User: The target is a DUF3997 domain-containing protein from Pseudomonadota, and the binder is a nanobody.

Target: MTAWRRALLLVMAGFLSSCSLFDSGVEWRGGPYALLWIDTPENVSLARDEGEGSWDVLVDSTVFAVGWDGRYLVAKQHPEGNRGTTSYFIVDTATRSPQGAVRETVTGPLTAPAFEQKAMAMALPAFSTVLDHLQ

Starting nanobody: EVQLVESGGGLVQPGRSLTLSCAASGFTVSRYITGWYRQAPGKQRELVAAIVNSSAKYIDSVRGRFTISRDNAKNSIYLQMNSLRPEDTALYYCARISIYIGGGVGLQYWGQGTQVTVSS

Predicted starting complex, target first:
Amino acid sequence: MTAWRRALLLVMAGFLSSCSLFDSGVEWRGGPYALLWIDTPENVSLARDEGEGSWDVLVDSTVFAVGWDGRYLVAKQHPEGNRGTTSYFIVDTATRSPQGAVRETVTGPLTAPAFEQKAMAMALPAFSTVLDHLQ
Amino acid sequence: EVQLVESGGGLVQPGRSLTLSCAASGFTVSRYITGWYRQAPGKQRELVAAIVNSSAKYIDSVRGRFTISRDNAKNSIYLQMNSLRPEDTALYYCARISIYIGGGVGLQYWGQGTQVTVSS
């Protein structure tokens, strides 16, 4: 590596260190859906990939469990990272707007008993992925 | 169509405060990463603050002085700027921020900017 190429890497590193948003990761992916975090690995959200780096957040942080059967997504969330509280969410990925466009329907926050009642009625999937470090 | 309209800039003395506002349309602010960038004369545009998954992030030079917030009912983003310094003088832009997995910056949406000038 020439000194000129190392100088370019230093300029890129300097630019990146002034932008706190470029660190990220994905904890789970199912079709266009993912559990992802940006800058803070503990702040995991359920989102849909819209392409070109754009994400539509369906369930805000901190999501620590998810399941998907190809239609219904189920999620457990610690609202605002509060591990003392668990909220449940159901996302129907097949619903349509009144104009016929695909639009997910998000139901929640639900208590555990309310979720269990709906899970039986709707034959919802199990929480097949759990992020143990965020439980 | 995604639109972001900034307001609230002005000329202020050092040590004073300003609140910048950003009215967003064409998307729901709570469902996307949003933030504020600034560009000082002769410098590159730099991130100032962002809301990421309901958490606020700041660059070091503004941490403790600036506060980013979001009003979901008004579909708006705010930047409260306290203890302003001459080096905060810049054109401030509201942004919807896209990122690729692994930290690369994706397609960005910008407003027209609002000027903040801090001078005696």

How does this design sit?

Reply: Every structure and binding outcome here is a computed prediction, with nothing measured. Numbering runs sequentially along each chain.

The nanobody's three binding loops all reach the target. CDR1 lies against the target strand carrying Trp55, Asp56 and Val57. CDR2 meets target Ile38, Asn43 and Asp60, while CDR3 hydrogen-bonds to the backbone of the target's Glu52–Gly53 turn. This design is our reference, the one each mutant is built on and compared with until a better one replaces it.

User: What does the binder swap Ser54Gly do?

Reply: Predicted binding is weaker. This CDR2 serine hydrogen-bonds to target Asp60, and glycine lacks its hydroxyl. The mutant has no reliable pose, so the cause is uncertain.

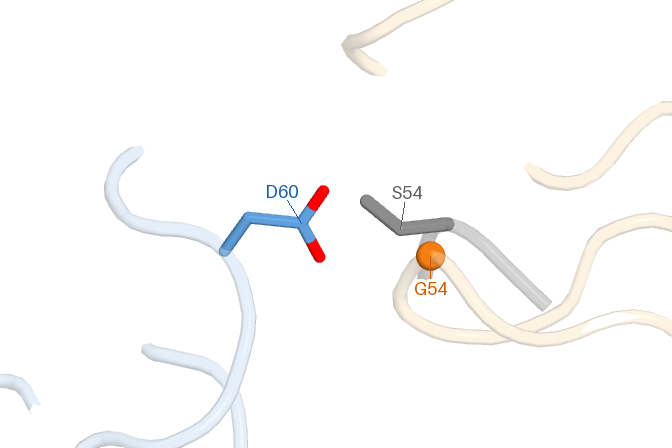
Ser54Gly beside target Asp60, with the old side chain gray, the new one orange and target residues blue. Only one of the repeated predictions is pictured each time, with dashes for its possible hydrogen bonds; the discussion ignores those that don't recur across predictions.

User: And Arg31Thr with Gly102Asn?

Reply: The pair weakens predicted binding. Arg31 in CDR1 forms a salt bridge with target Asp56, while Gly102 in CDR3 bonds through its backbone to target Ser24. The mutant cannot be placed confidently, and neither swap can be singled out.

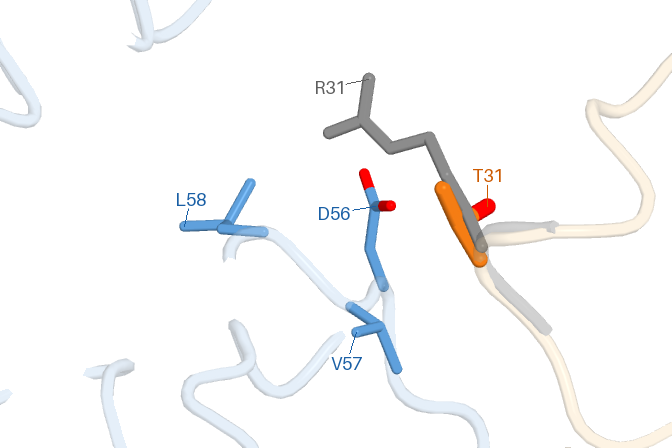
Arg31Thr overlaid on the reference pose, with target Asp56, Val57 and Leu58.

User: What about Arg31Gly alone?

Reply: It is predicted to bind more weakly. Glycine could in principle keep the backbone pairing with target Val57, but offers target Asp56 no charge. Its actual contacts are unresolved.

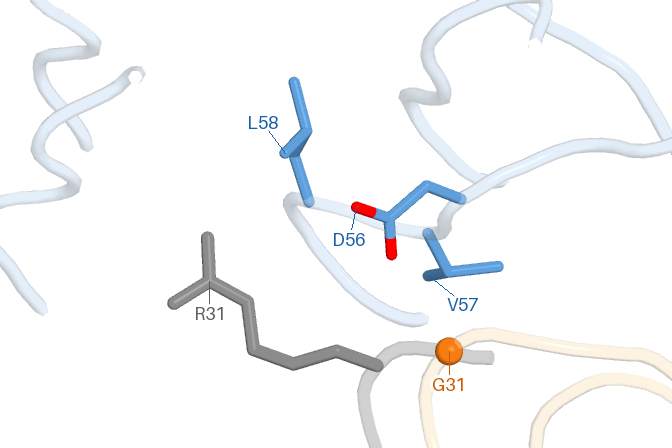
Arg31Gly near target Asp56, Val57 and Leu58.

User: How does Tyr100Ser fare?

Reply: Modelled binding weakens. The CDR3 tyrosine rests against target Glu52 and Gly53, where glycine leaves the backbone accessible to a flat ring. Serine is probably too small to cover it, though no dependable pose emerges.

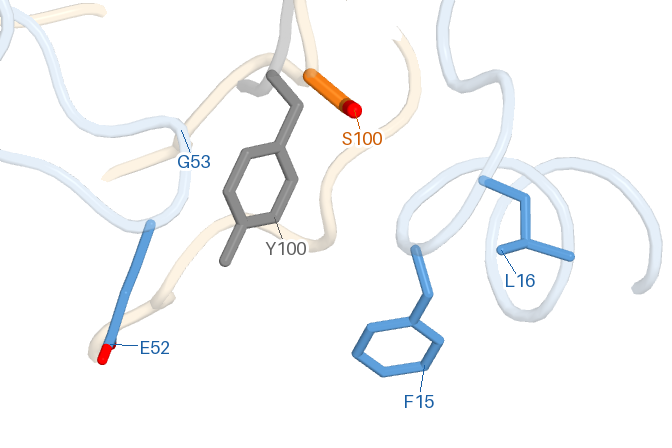
Tyr100Ser with target Phe15, Leu16, Glu52 and Gly53.

User: And Arg31Lys?

Reply: Predicted binding is weaker, with an uncertain pose. Lysine keeps the positive charge, so arginine's reach and forked hydrogen-bonding tip may also matter near target Asp56.

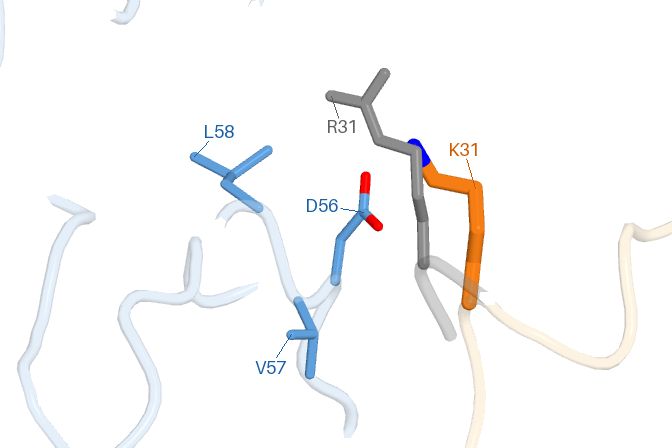
Arg31Lys beside target Asp56, Val57 and Leu58.

User: What happens with Asn53Gly plus Tyr100Pro?

Reply: Together they give weaker predicted binding. Asn53 in CDR2 hydrogen-bonds to target Ser45 and the backbone of target Asn43. Glycine removes its amide, while proline replaces the aromatic ring and constrains CDR3. Either could contribute, and there is no trustworthy pose to consult.

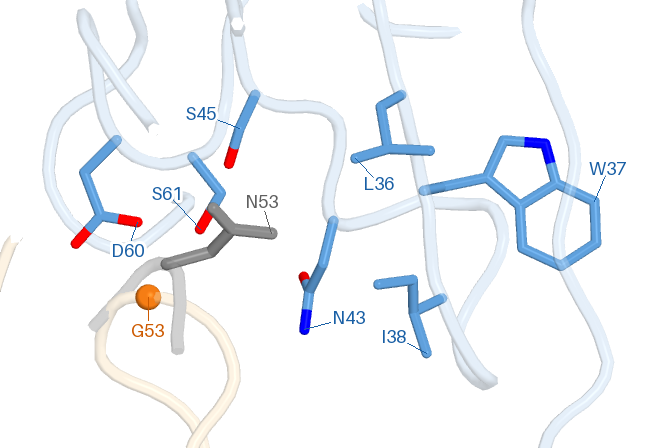
Asn53Gly among target Ile38, Asn43, Ser45 and Ser61.

User: What about Arg31Leu?

Reply: Binding is expected to be weaker. Leucine supplies bulk but cannot form a salt bridge with target Asp56, a plausible cause although the mutant's placement is unclear.

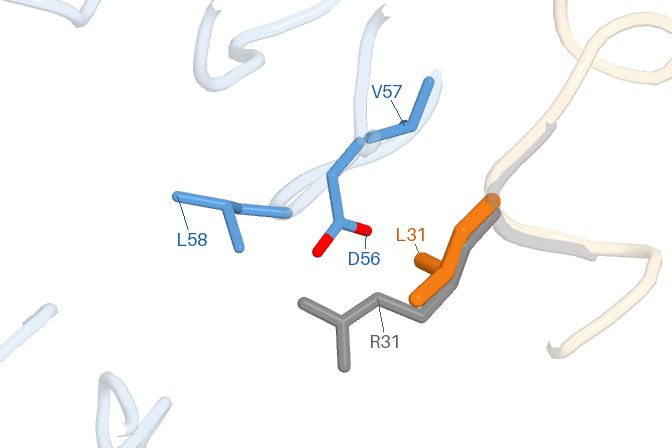
Arg31Leu overlaid on the reference pose, with target Asp56, Val57 and Leu58.

User: And Gly106Tyr?

Reply: This mutant has weaker predicted binding. The CDR3 glycine only grazes target Glu52, so its contacts explain little. A large ring might crowd or reshape the loop, but no firm pose confirms that.

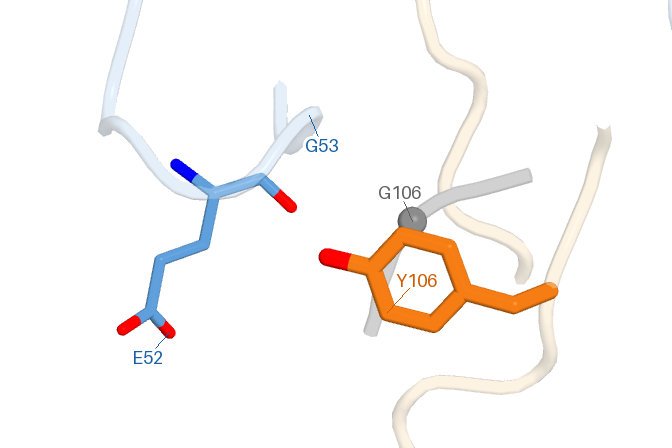
Gly106Tyr overlaid on the reference pose, with target Glu52 and Gly53.

User: What does Tyr32Leu do?

Reply: It weakens predicted binding and leaves the pose in doubt. Tyr32 in CDR1 hydrogen-bonds to target Glu50 and nestles against target Glu50, Trp55 and Asp56. Leucine has neither the hydroxyl nor the flat ring that seem to suit this patch.

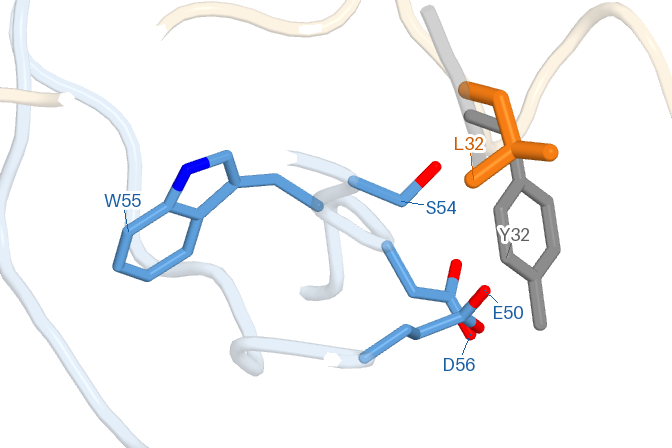
Tyr32Leu with target Glu50, Ser54, Trp55 and Asp56.

User: And Arg31Asn?

Reply: Computed binding is weaker, again without a reliable pose. Asparagine is polar but short and neutral, so it probably cannot replace arginine opposite target Asp56.

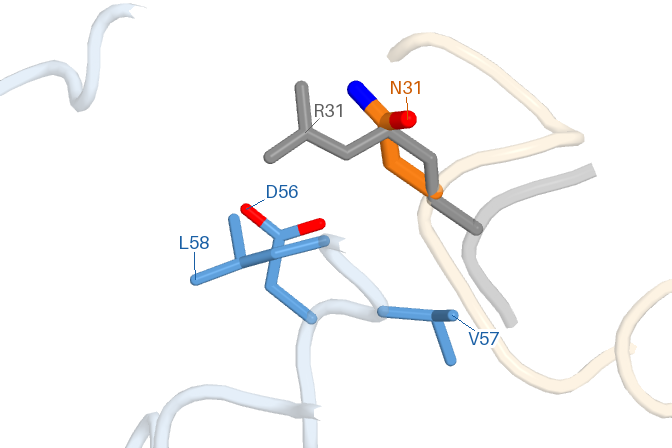
Arg31Asn near target Asp56, Val57 and Leu58.

User: How about Asn53Asp?

Reply: Predicted binding is about the same, so the reference stays. Aspartate trades the bonds to target Asn43 and Ser45 for one to target Ser61, and sits near the like-charged target Asp60. The pose shifts, and new contacts, such as binder Ile97 against target Phe22, may offset the losses.

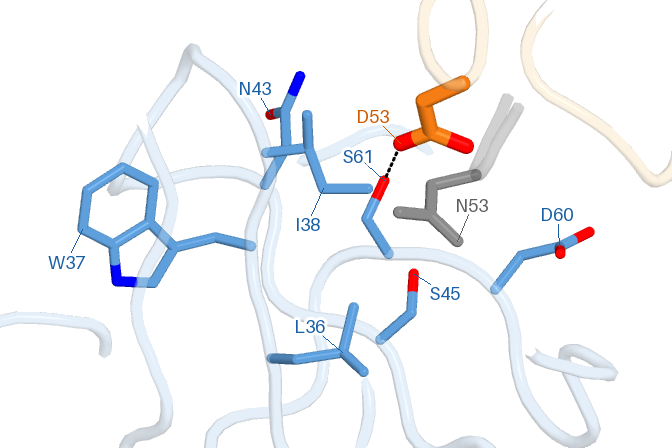
Asn53Asp among target Asn43, Ser45, Asp60 and Ser61.

User: And Tyr32Asn with Ser54His?

Reply: The prediction is weaker binding. The swaps remove the hydroxyls that bond to target Glu50 and Asp60, along with the ring against target Trp55. The pose is unresolved, as is each swap's share.

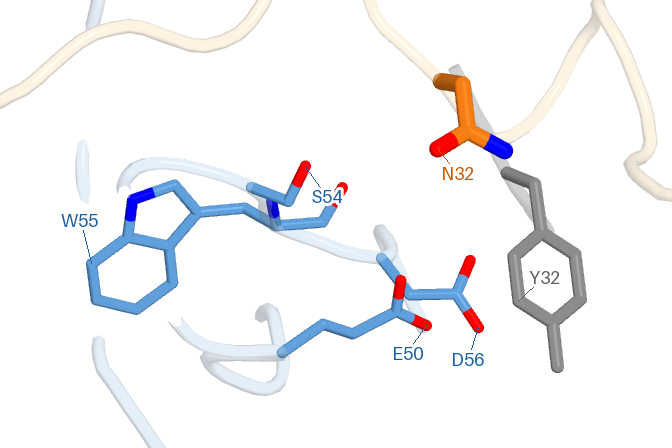
Tyr32Asn with target Glu50, Ser54, Trp55 and Asp56.

User: What does Gln108Asp do?

Reply: Predicted binding is far stronger, and this mutant becomes the reference. The CDR3 glutamine has no steady target contact, whereas aspartate, a good hydrogen-bond acceptor, bonds to target Ser54. The pose shifts: binder Ile99 gains a backbone hydrogen bond to target Trp55, and binder Val105 meets target Phe22, though binder Ser55 loses its bond to target Asn43. Better seating of CDR3 probably explains the gain.

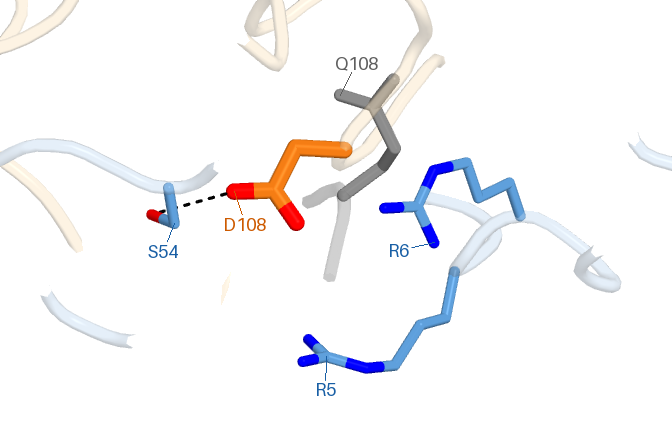
Gln108Asp with target Arg5, Arg6 and Ser54.

User: And Thr28Pro with Val105Pro?

Reply: They strengthen predicted binding, and both join the reference. Position 28 in CDR1 has no steady target contact before or after, and position 105 in CDR3 leans on target Phe22 either way. The contacts don't explain the gain, but proline restricts the backbone and may hold a loop in a suitable shape.

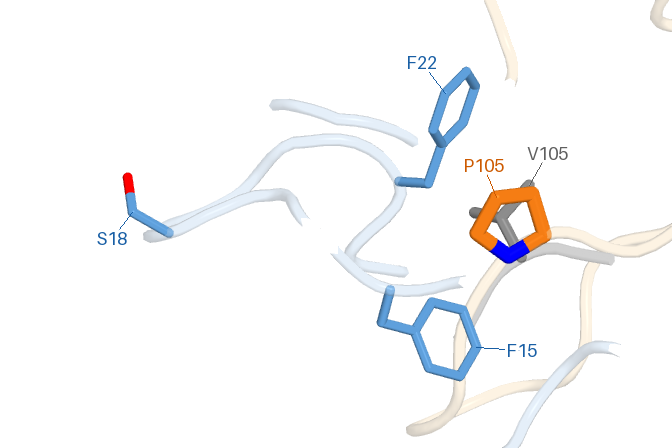
Val105Pro near target Phe15, Ser18 and Phe22.

User: What about Asn53Gly by itself?

Reply: Predicted binding becomes far weaker. In the reference, asparagine bonds to target Ser45 and the Asn43 backbone, and fits against target Asn43 and Ser61. Glycine merely brushes target Asp60, apparently leaving this polar site unfilled.

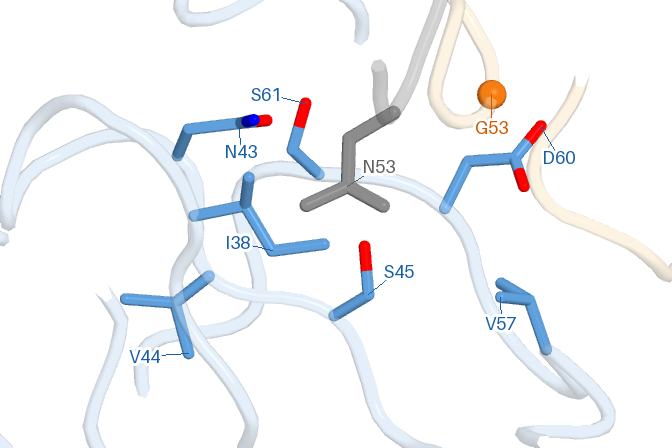
Asn53Gly among target Asn43, Ser45, Asp60 and Ser61.

User: And Ser54Gly on the current reference?

Reply: Here predicted binding is stronger, and the swap is kept. Glycine gives up the hydrogen bonds to target Asp60, but neighbouring binder Asn53 gains a bond to the backbone of target Leu36 and moves its packing to target Ser45. Binder Ile33 also reaches target Val57. Glycine may let CDR2 settle differently. Since it weakens predicted binding in the starting design, its benefit seems to depend on the swaps kept in between.

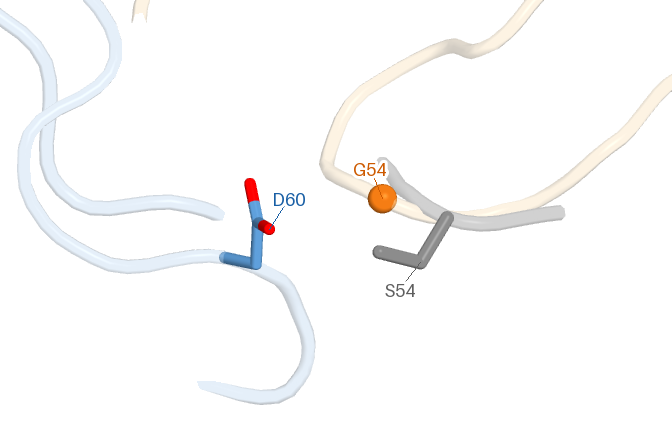
Ser54Gly beside target Asp60.

User: How does Tyr32Asn fare alone?

Reply: It gives weaker predicted binding. Asparagine only skims target Trp55, losing the bond to target Glu50 and the broad packing. As with leucine, the patch appears to prefer tyrosine's ring and hydroxyl.

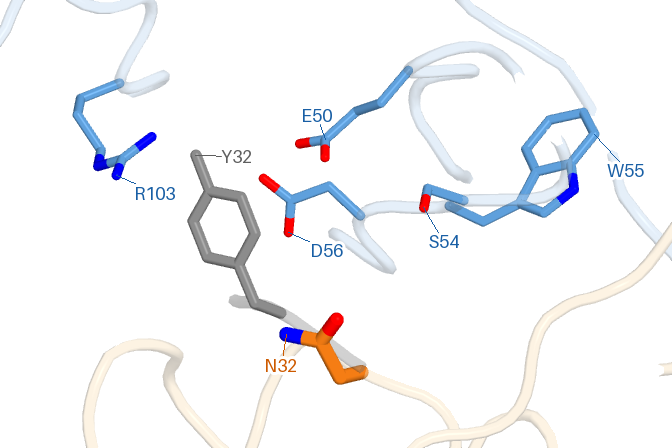
Tyr32Asn with target Glu50, Trp55, Asp56 and Arg103.

User: And Pro28Thr with Pro105Val?

Reply: Modelled binding is far weaker, so the prolines stay. Binder position 28 still lacks a steady contact, and 105 still touches target Phe22. Elsewhere, binder Val52 loses target Phe22 and Asn43, and binder Ile33 loses target Val57, despite new hydrogen bonds from binder Asn53 and Lys57. One or both prolines may support the interface indirectly.

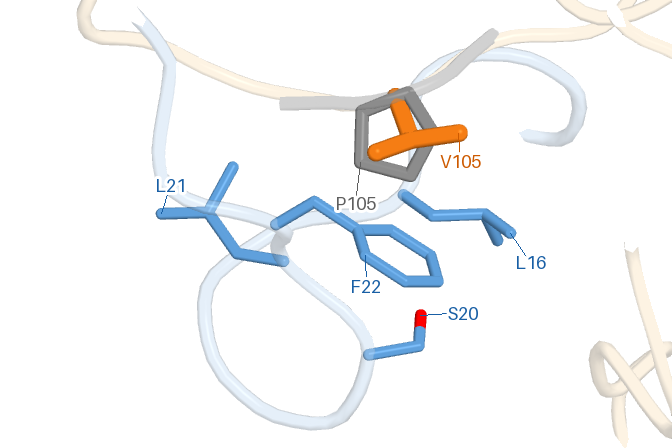
Pro105Val, with the old binder overlaid on the new pose, near target Leu16, Ser20, Leu21 and Phe22.

User: Which design comes out best?

Reply: The one carrying Thr28Pro, Ser54Gly, Val105Pro and Gln108Asp. Its interface is confidently modelled, and its predicted binding is far stronger than the starting design's.

Final nanobody: EVQLVESGGGLVQPGRSLTLSCAASGFPVSRYITGWYRQAPGKQRELVAAIVNGSAKYIDSVRGRFTISRDNAKNSIYLQMNSLRPEDTALYYCARISIYIGGGPGLDYWGQGTQVTVSS

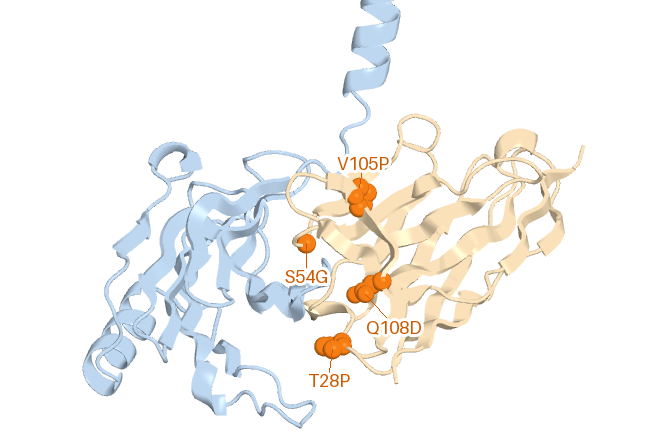
The whole final complex, target pale blue and binder pale orange, with side chains that differ from the start as orange spheres.

User: What does this target want from a binder?

Reply: In CDR1, the predictions favor arginine at 31, which in the final design forms salt bridges with target Asp56 and Glu104, and tyrosine at 32 against target Glu50 and Trp55. In CDR2, they favor a small hydrogen-bonding side chain at 53: asparagine, with aspartate comparable in the starting design. Hydrophobic binder residues Ile33, Val52 and Ile99 cover target Ile38.

In CDR3, they favor tyrosine at 100 over the target's Glu52–Gly53 turn and, especially, aspartate at 108 facing target Ser54. Binder prolines at 28 and 105 help as a pair, while glycine at binder 54 helps with those prolines and Asp108 present but hurts in the starting design.

The predictions argue against replacing binder Arg31, even with lysine, removing the aromatic rings at 32 or 100, stripping the side chain from 53, or putting tyrosine at 106.